A phenylalanine stands out on one helix of SarZ, a large, greasy ring with polar threonines about a turn to one side and a charged arginine a turn to the other. The target, this HTH-type transcriptional regulator from Alicyclobacillus, is paired here with a 63-residue minibinder. Every structure and outcome that follows comes from computation, and none from a measurement at the bench.

Target sequence: MNTERLDIVQKLDTIVERFVRGMRAHFPENKSGLTTTQLFVMRYLSFVQQAKSSEIARIAGLSPGAITQVCDELVRLHYVERVRSNEDRRVVYVSLTEDGKRQLRLLSIERTKKLGDLLDKLGEDDARQFLNLLERMVEILDNECDAPCHGRKGEAE

Starting binder: GPESPDQRLERNYIRVAKRKIYKMIEILERSGYKDPEEILRAASVQAIAVLLAYFLGDDIDLQ

In silico complex, binder last:
């Protein structure tokens, strides 16, 4: 094991933990009172339009019971609805309501403002360097992939 | 004690971020990179991108 490699790994582990702590201090909660898991579910549904709760649980890495409880709360808030399949009555989909879509858009505006404030503290040159490094990493990953390394699961084409 | 869904979700994002760190280090080493600062920068950006997705509410596959 290379001593420089061990030092890099240790620094990165520390950076991850400190970043999470700093972000939590600056983004403690949104003004809507929605939990991060509720937002995750709403964001996922905005992307896929509808999903089974079992699929949401798998994507989130959470138990089916936890997602059922989160979805129950979102239904009570009128942000999510359940729709039973006409072709198979045992299949129930979850989807955003119009109120849920509107709430998510308002929260997206708040998120963009918070991100902008953070980038302002970083400064223009450092923010640009961050973007350049990200683009370079995408290029490295694309060159290392010998098989289709396309986006998230479900983006087959 | 029992872990809340929010605590579990955060832990899952941290786990994925750390896994991407190790994967990026491995890729860079196989590609012939020897500069520790370049490796640190590239892996850090990848990890921060995953963690930003968590705090910004972007969905990712956490399995």
């Amino acid at each position: 094991m290379n001593t420089e490699r061990l030092d890099i790994v240790q620094k990165l582990d520390t950076i991850v933990e400190r970043f999470v702590r700093g972000m939590r201090a600056h983004f403690p909660e949104n003004k809507s009172g929605l939990t991060t898991t509720q937002l995750f579910v709403m964001r996922y549904l905005s992307f896929v339009q509808q999903a089974k709760s079992s699929e949401i649980a798998r994507i989130a890495g959470l138990s089916p019971g936890a997602i059922t409880q989160v979805c129950d709360e979102l239904v009570r808030l009128h942000y999510v609805e359940r729709v039973r399949s006409n072709e198979d009555r045992r299949v129930v989909y979850v989807s955003l309501t119009e109120d849920g879509k509107r709430q998510l858009r308002l929260l997206s505006i708040e998120r963009t403002k918070k991100l902008g404030d953070l980038l302002d503290k970083l400064g223009e040159d450092d923010a640009r360097q961050f973007l350049n490094l990200l683009e370079r990493m995408v290029e490295i990953l694309d060159n290392e992939c010998d098989a289709p390394c396309h986006g998230r699961k479900g983006e087959a084409e | 004690g029992p872990e809340s869904p929010d605590q579990r979700l955060e832990r899952n994002y941290i786990r994925v971020a750390k896994r991407k760190i190790y994967k990026m280090i491995e890729i860079l080493e196989r590609s012939g990179y020897k500069d520790p600062e370049e490796i640190l920068r590239a892996a850090s950006v990848q990890a921060i991108a995953v963690l930003l997705a968590y705090f910004l509410g972007d969905d990712i596959d956490l399995q």

That ring is the target's Phe40. The binder lays two helices across the site, the first touching Phe40 through Leu9 and Tyr13, and finishes in a looping tail. Each trial makes one mutation in the best design so far and is judged against that design.

Q: Does changing the binder's aspartate 6 to lysine raise, lower or preserve predicted binding?

A: It lowers it. Asp6, near the start of the first helix, hydrogen-bonds to the backbone of the target's Thr36 and Thr37 and to the Thr37 side chain. With lysine, the binder cannot be placed reliably. A short, negative side chain suits the exposed amide groups at the start of a target helix, and a long, positive one probably cannot stand in. Asp6 stays.

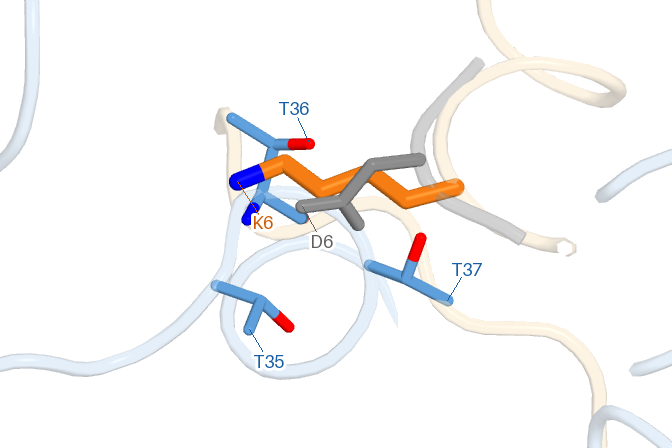
Aspartate 6 to lysine, laid onto the earlier design's pose, with the old side chain gray, the new one orange and target Thr35, Thr36 and Thr37 blue. In every panel, a dashed line is a polar contact in that particular model; the description keeps to bonds found in a majority of the models.

Q: Is serine 31 to arginine predicted to be affinity-enhancing, affinity-reducing or affinity-neutral?

A: Affinity-enhancing, in the model. At the end of the binder's first helix, Ser31 hydrogen-bonds to the target's Glu144. Arginine makes that a salt bridge, and also rests against target Ile140 and hydrogen-bonds to its backbone. Extra reach and a complementary charge are the likely reasons for the gain. Arg31 is carried forward.

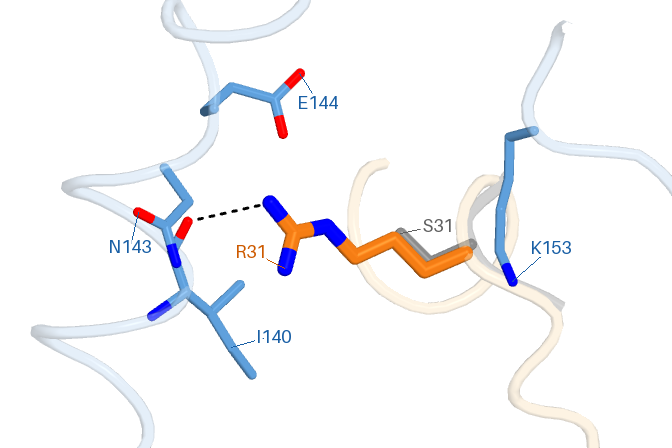
Serine 31 to arginine, with target Ile140, Asn143, Glu144 and Lys153.

Q: True or false: with leucine 40 changed to tryptophan, predicted binding about equals that of the best design so far?

A: True. Leu40, on the binder's second helix, lies against the target's Lys11 and Leu12. Tryptophan keeps both and adds target Ile8. There seems to be room for the big ring but little reward for it, so leucine remains.

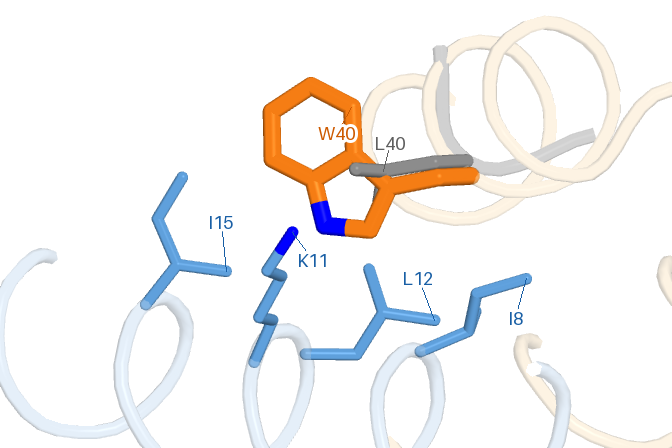
Leucine 40 to tryptophan, with target Ile8, Lys11, Leu12 and Ile15.

Q: What does aspartate 6 to leucine do to predicted binding?

A: It lowers it sharply, and the binder has no dependable placement. Leucine is close to aspartate in size, but its side chain cannot hydrogen-bond to the target's Thr36 and Thr37. This suggests that filling the space is not enough, and that the polar group matters. The mutation is dropped.

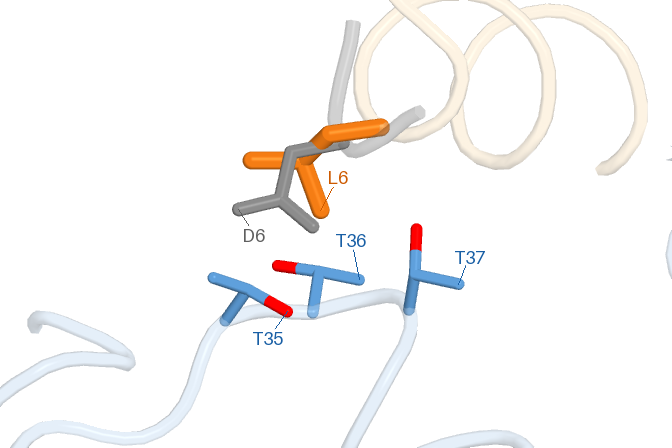
Aspartate 6 to leucine, with target Thr35, Thr36 and Thr37.

Q: Does leucine 62 to tyrosine count as enhancing, reducing or neutral for modelled affinity?

A: Reducing. In the binder's tail, Leu62 nestles against the target's Phe40 and Ala60 while its backbone hydrogen-bonds to that of target Ile59. Tyrosine gives these up and simply leans on Ile59, and the binder's Asp59 loses touch with target Tyr44. The larger ring may push the tail out of position. Leucine is kept.

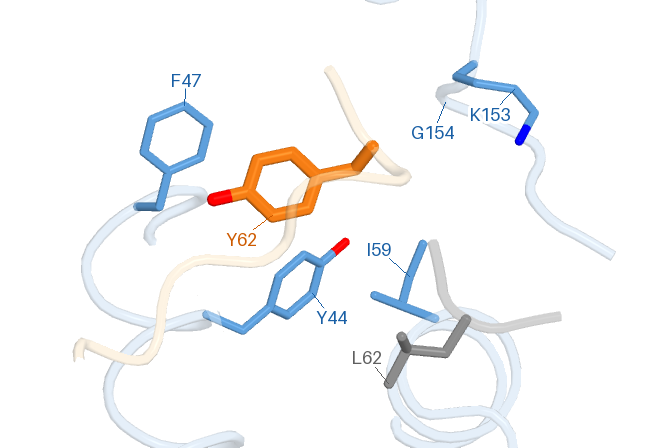
Leucine 62 to tyrosine, with the old binder laid onto the new pose near target Tyr44, Phe47 and Ile59.

Q: The claim is that alanine 42 to leucine leaves predicted binding about equal. Does it hold?

A: It does. Ala42, on the binder's second helix, touches the target's Met137, whereas leucine touches Arg136. Elsewhere, binder Glu29 gains contact with target Arg5, and binder Asp59 with target Phe47. These shifts bring no clear advantage, and alanine stays.

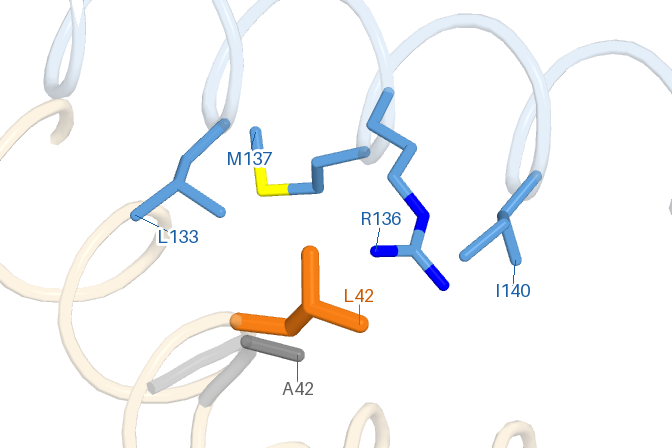
Alanine 42 to leucine, with target Leu133, Arg136, Met137 and Ile140.

Q: Is proline 36 to asparagine expected to raise, lower or preserve binding?

A: Preserve it. Pro36, at the start of the binder's second helix, sits against the target's Ile8. Asparagine holds that contact and adds a hydrogen bond to target Glu4, but binder Lys18 loses its salt bridges to target Asp13 and Glu17. Gain and loss may cancel. Proline remains.

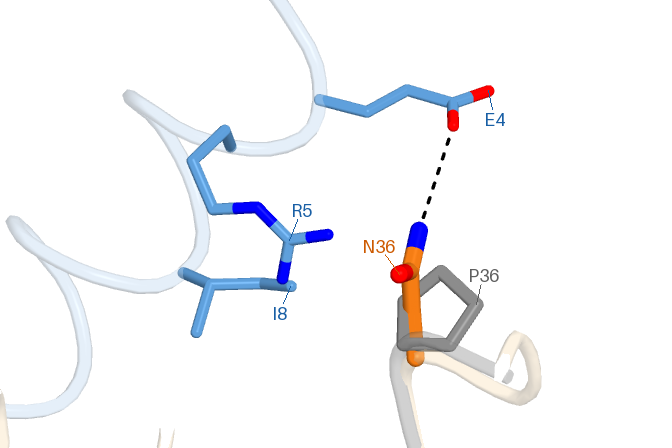
Proline 36 to asparagine, with target Glu4, Arg5 and Ile8.

Q: How is serine 44 to isoleucine categorised for predicted affinity?

A: As neutral. Ser44, midway along the binder's second helix, only grazes the target's Leu12 and Ile15, and isoleucine meets both fully. Binder Leu52 also reaches target Phe130, and binder Leu56 reaches target Lys114. A hydrophobic side chain looks well matched here, so the contacts do not explain the lack of gain. Serine stays.

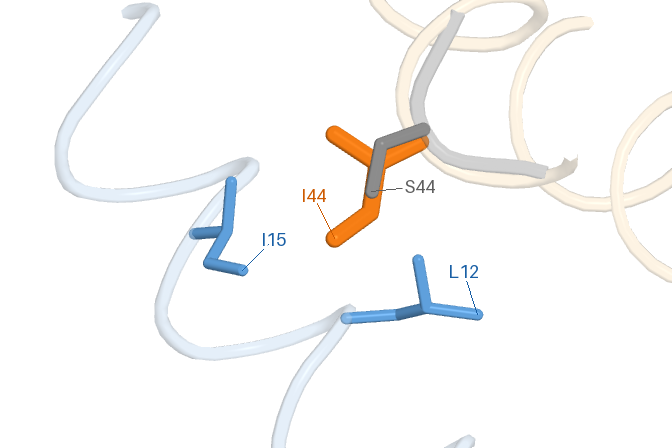
Serine 44 to isoleucine, with target Leu12 and Ile15.

Q: True or false: the aspartate 61 to tyrosine variant is predicted to bind about as well as the best design so far?

A: False, it is predicted to bind worse. Asp61, in the binder's tail, merely brushes the target's Ile59, and tyrosine finds no lasting partner. Two hydrogen bonds disappear elsewhere, from the backbone of binder Leu62 to target Ile59 and from that of binder Pro5 to target Thr37. Aspartate may help indirectly by shaping the tail, and it is retained.

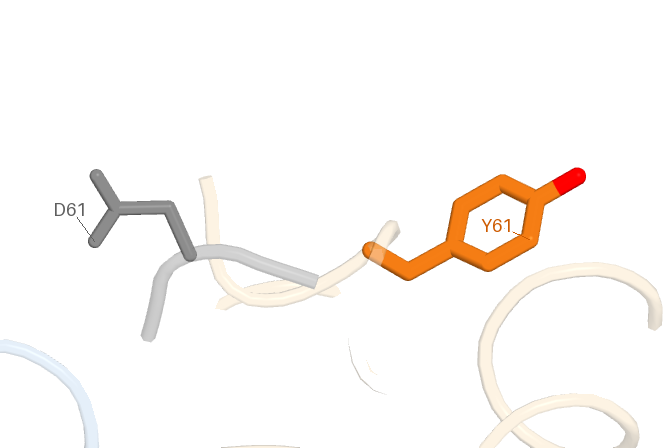
Aspartate 61 to tyrosine, with the old binder laid onto the new pose and no target residue close enough to draw.

Q: Does predicted binding rise, fall or hold with glycine 32 to leucine?

A: It falls. Neither residue keeps contact with the target from this spot in the loop between the binder's helices, though the distant hydrogen bond from binder Pro5 to target Thr37 is lost. Glycine allows backbone angles that leucine resists, so a strained turn is one possible cause. Gly32 stays.

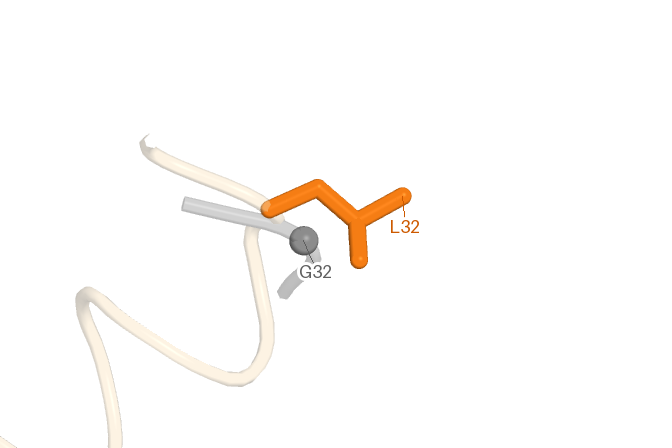
Glycine 32 to leucine, with no target residue near enough to show.

Q: Is aspartate 6 to proline enhancing, reducing or neutral for computed affinity?

A: Strongly reducing, with no trustworthy arrangement of the complex. Proline restricts the binder's backbone and, like lysine and leucine, lacks the carboxylate that engages the target's Thr36 and Thr37. That shared loss is the simplest reading of all three results. Asp6 is kept.

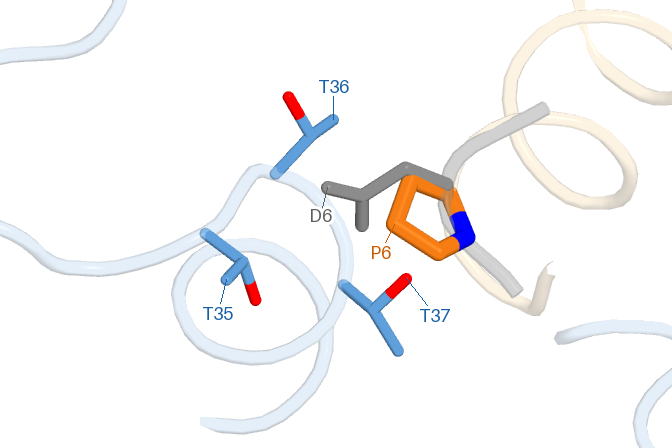
Aspartate 6 to proline, with target Thr35, Thr36 and Thr37.

Q: Is it true that arginine 30 to alanine leaves modelled binding about the same?

A: Yes. Arg30, late in the binder's first helix, forms a salt bridge with the target's Glu144, while alanine makes no stable contact. The bridge may be dispensable because the neighbouring Arg31 pairs with the same glutamate. With nothing gained, Arg30 remains.

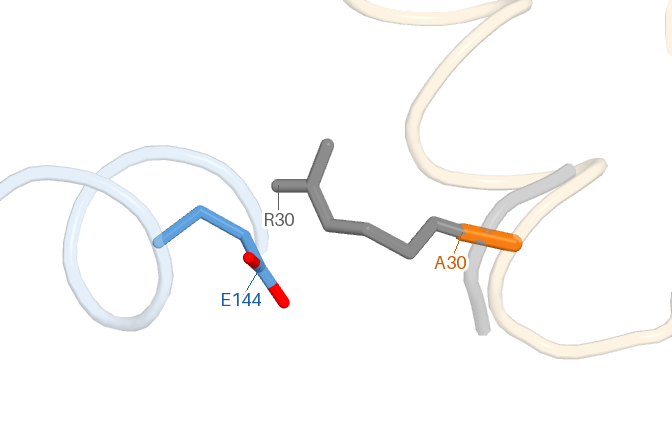
Arginine 30 to alanine, with target Glu144.

Q: Does alanine 42 to glutamine raise, lower or preserve predicted binding?

A: It preserves it. Alanine's contact with target Met137 gives way to glancing ones with Arg136, Met137 and Ile140, and binder Leu52 picks up target Phe130. Since small, greasy and polar side chains fare alike, position 42 appears permissive. Alanine stays.

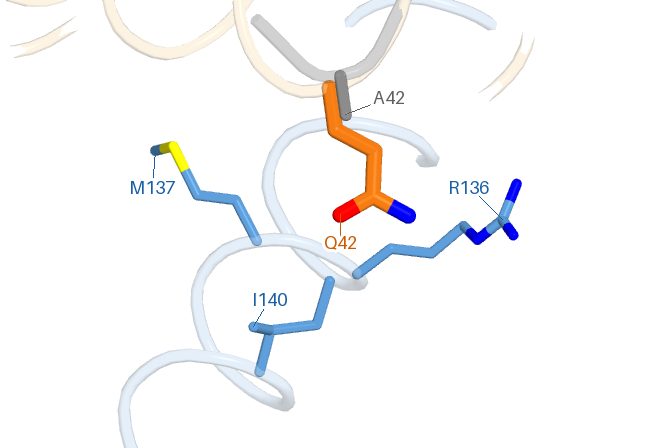
Alanine 42 to glutamine, with target Arg136, Met137 and Ile140.

Q: Where does aspartate 59 to proline fall for predicted affinity: enhancing, reducing or neutral?

A: Enhancing, by a wide margin. Asp59, in the binder's tail, touches only the target's Tyr44. Proline settles against target Phe40, Arg43, Tyr44 and Phe47. Its nonpolar ring probably suits this aromatic patch better than a charge does, and may also stiffen the tail. The gain comes even though binder Leu52 loses target Phe19 and binder Leu56 loses target Leu115. Pro59 is carried forward alongside Arg31.

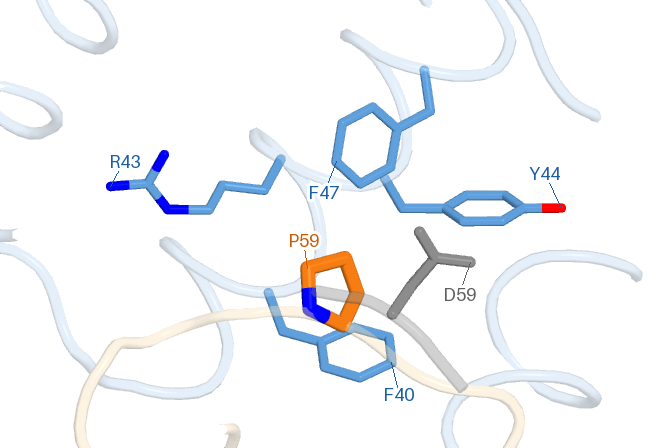
Aspartate 59 to proline, with target Phe40, Arg43, Tyr44 and Phe47.

Q: True or false: leucine 56 to tryptophan makes little difference to predicted binding?

A: False, the variant is expected to bind worse. Leu56, at the end of the binder's second helix, rests on the target's Arg111. Tryptophan keeps that contact, adds hydrogen bonds to Arg111 and reaches target Leu115, while binder Leu52 regains target Phe19. Against this, binder Pro5 loses its hydrogen bond to target Thr37. The contacts do not readily explain the decline, though the bulk may shift how the binder sits. Leucine remains.

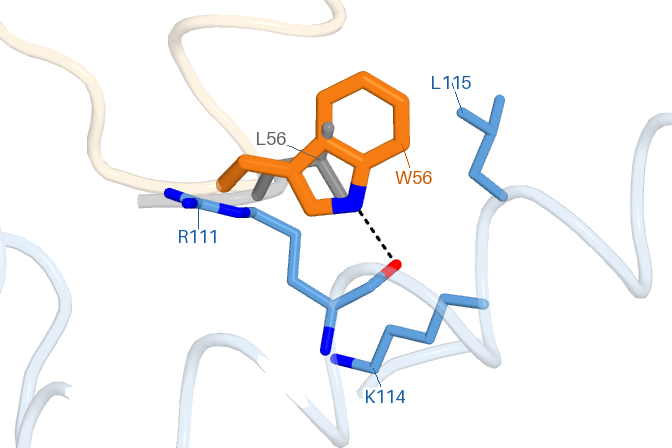
Leucine 56 to tryptophan, with target Arg111, Lys114 and Leu115.

Q: Is modelled binding raised, lowered or preserved by isoleucine 21 to glycine?

A: Raised. Ile21, in the binder's first helix, presses on the target's Leu12, which glycine hardly reaches. However, binder Tyr22 now lies against target Leu12 and Asp13, and binder Ile25 against target Ile8. Glycine usually costs a helix some stability, but removing the side chain may let these neighbours come closer. Gly21 is carried forward.

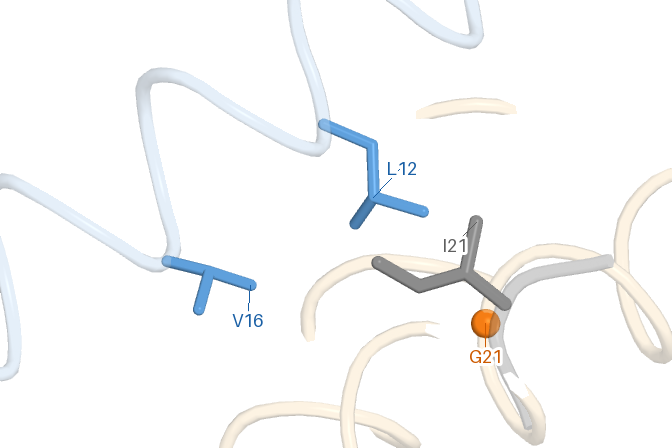
Isoleucine 21 to glycine, with target Leu12 and Val16.

The best design overall combines serine 31 to arginine, aspartate 59 to proline and isoleucine 21 to glycine. It ranks far above the start, and its interface is predicted with confidence.

Final binder: GPESPDQRLERNYIRVAKRKGYKMIEILERRGYKDPEEILRAASVQAIAVLLAYFLGDPIDLQ

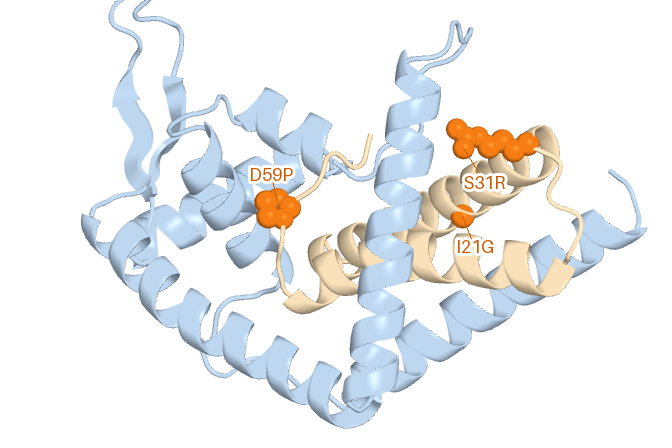
The whole final complex, with the target pale blue, the binder pale orange and the side chains that differ from the start as orange spheres.

So what does SarZ want from a binder? The predictions favor an aspartate at binder position 6 to hydrogen-bond with target Thr36 and Thr37, and a long, positive side chain at 31 to reach target Ile140 and Glu144. In the tail, they favor proline at 59 against the target's aromatic patch and leucine at 62 beside target Phe40 and Ala60. At 21, glycine is preferred to isoleucine. The binder's Val45, Ile48, Leu51 and Leu52 cover a hydrophobic surface around target Phe19, Phe130 and Met137, although no trial tests them.

The predictions argue against lysine, leucine or proline at binder position 6, against large aromatic residues at 56, 61 and 62, and against trading the loop glycine at 32 for leucine. Positions 30, 36, 40, 42 and 44 accept the mutations tried without improving, so an added contact is not in itself a reason to expect tighter binding.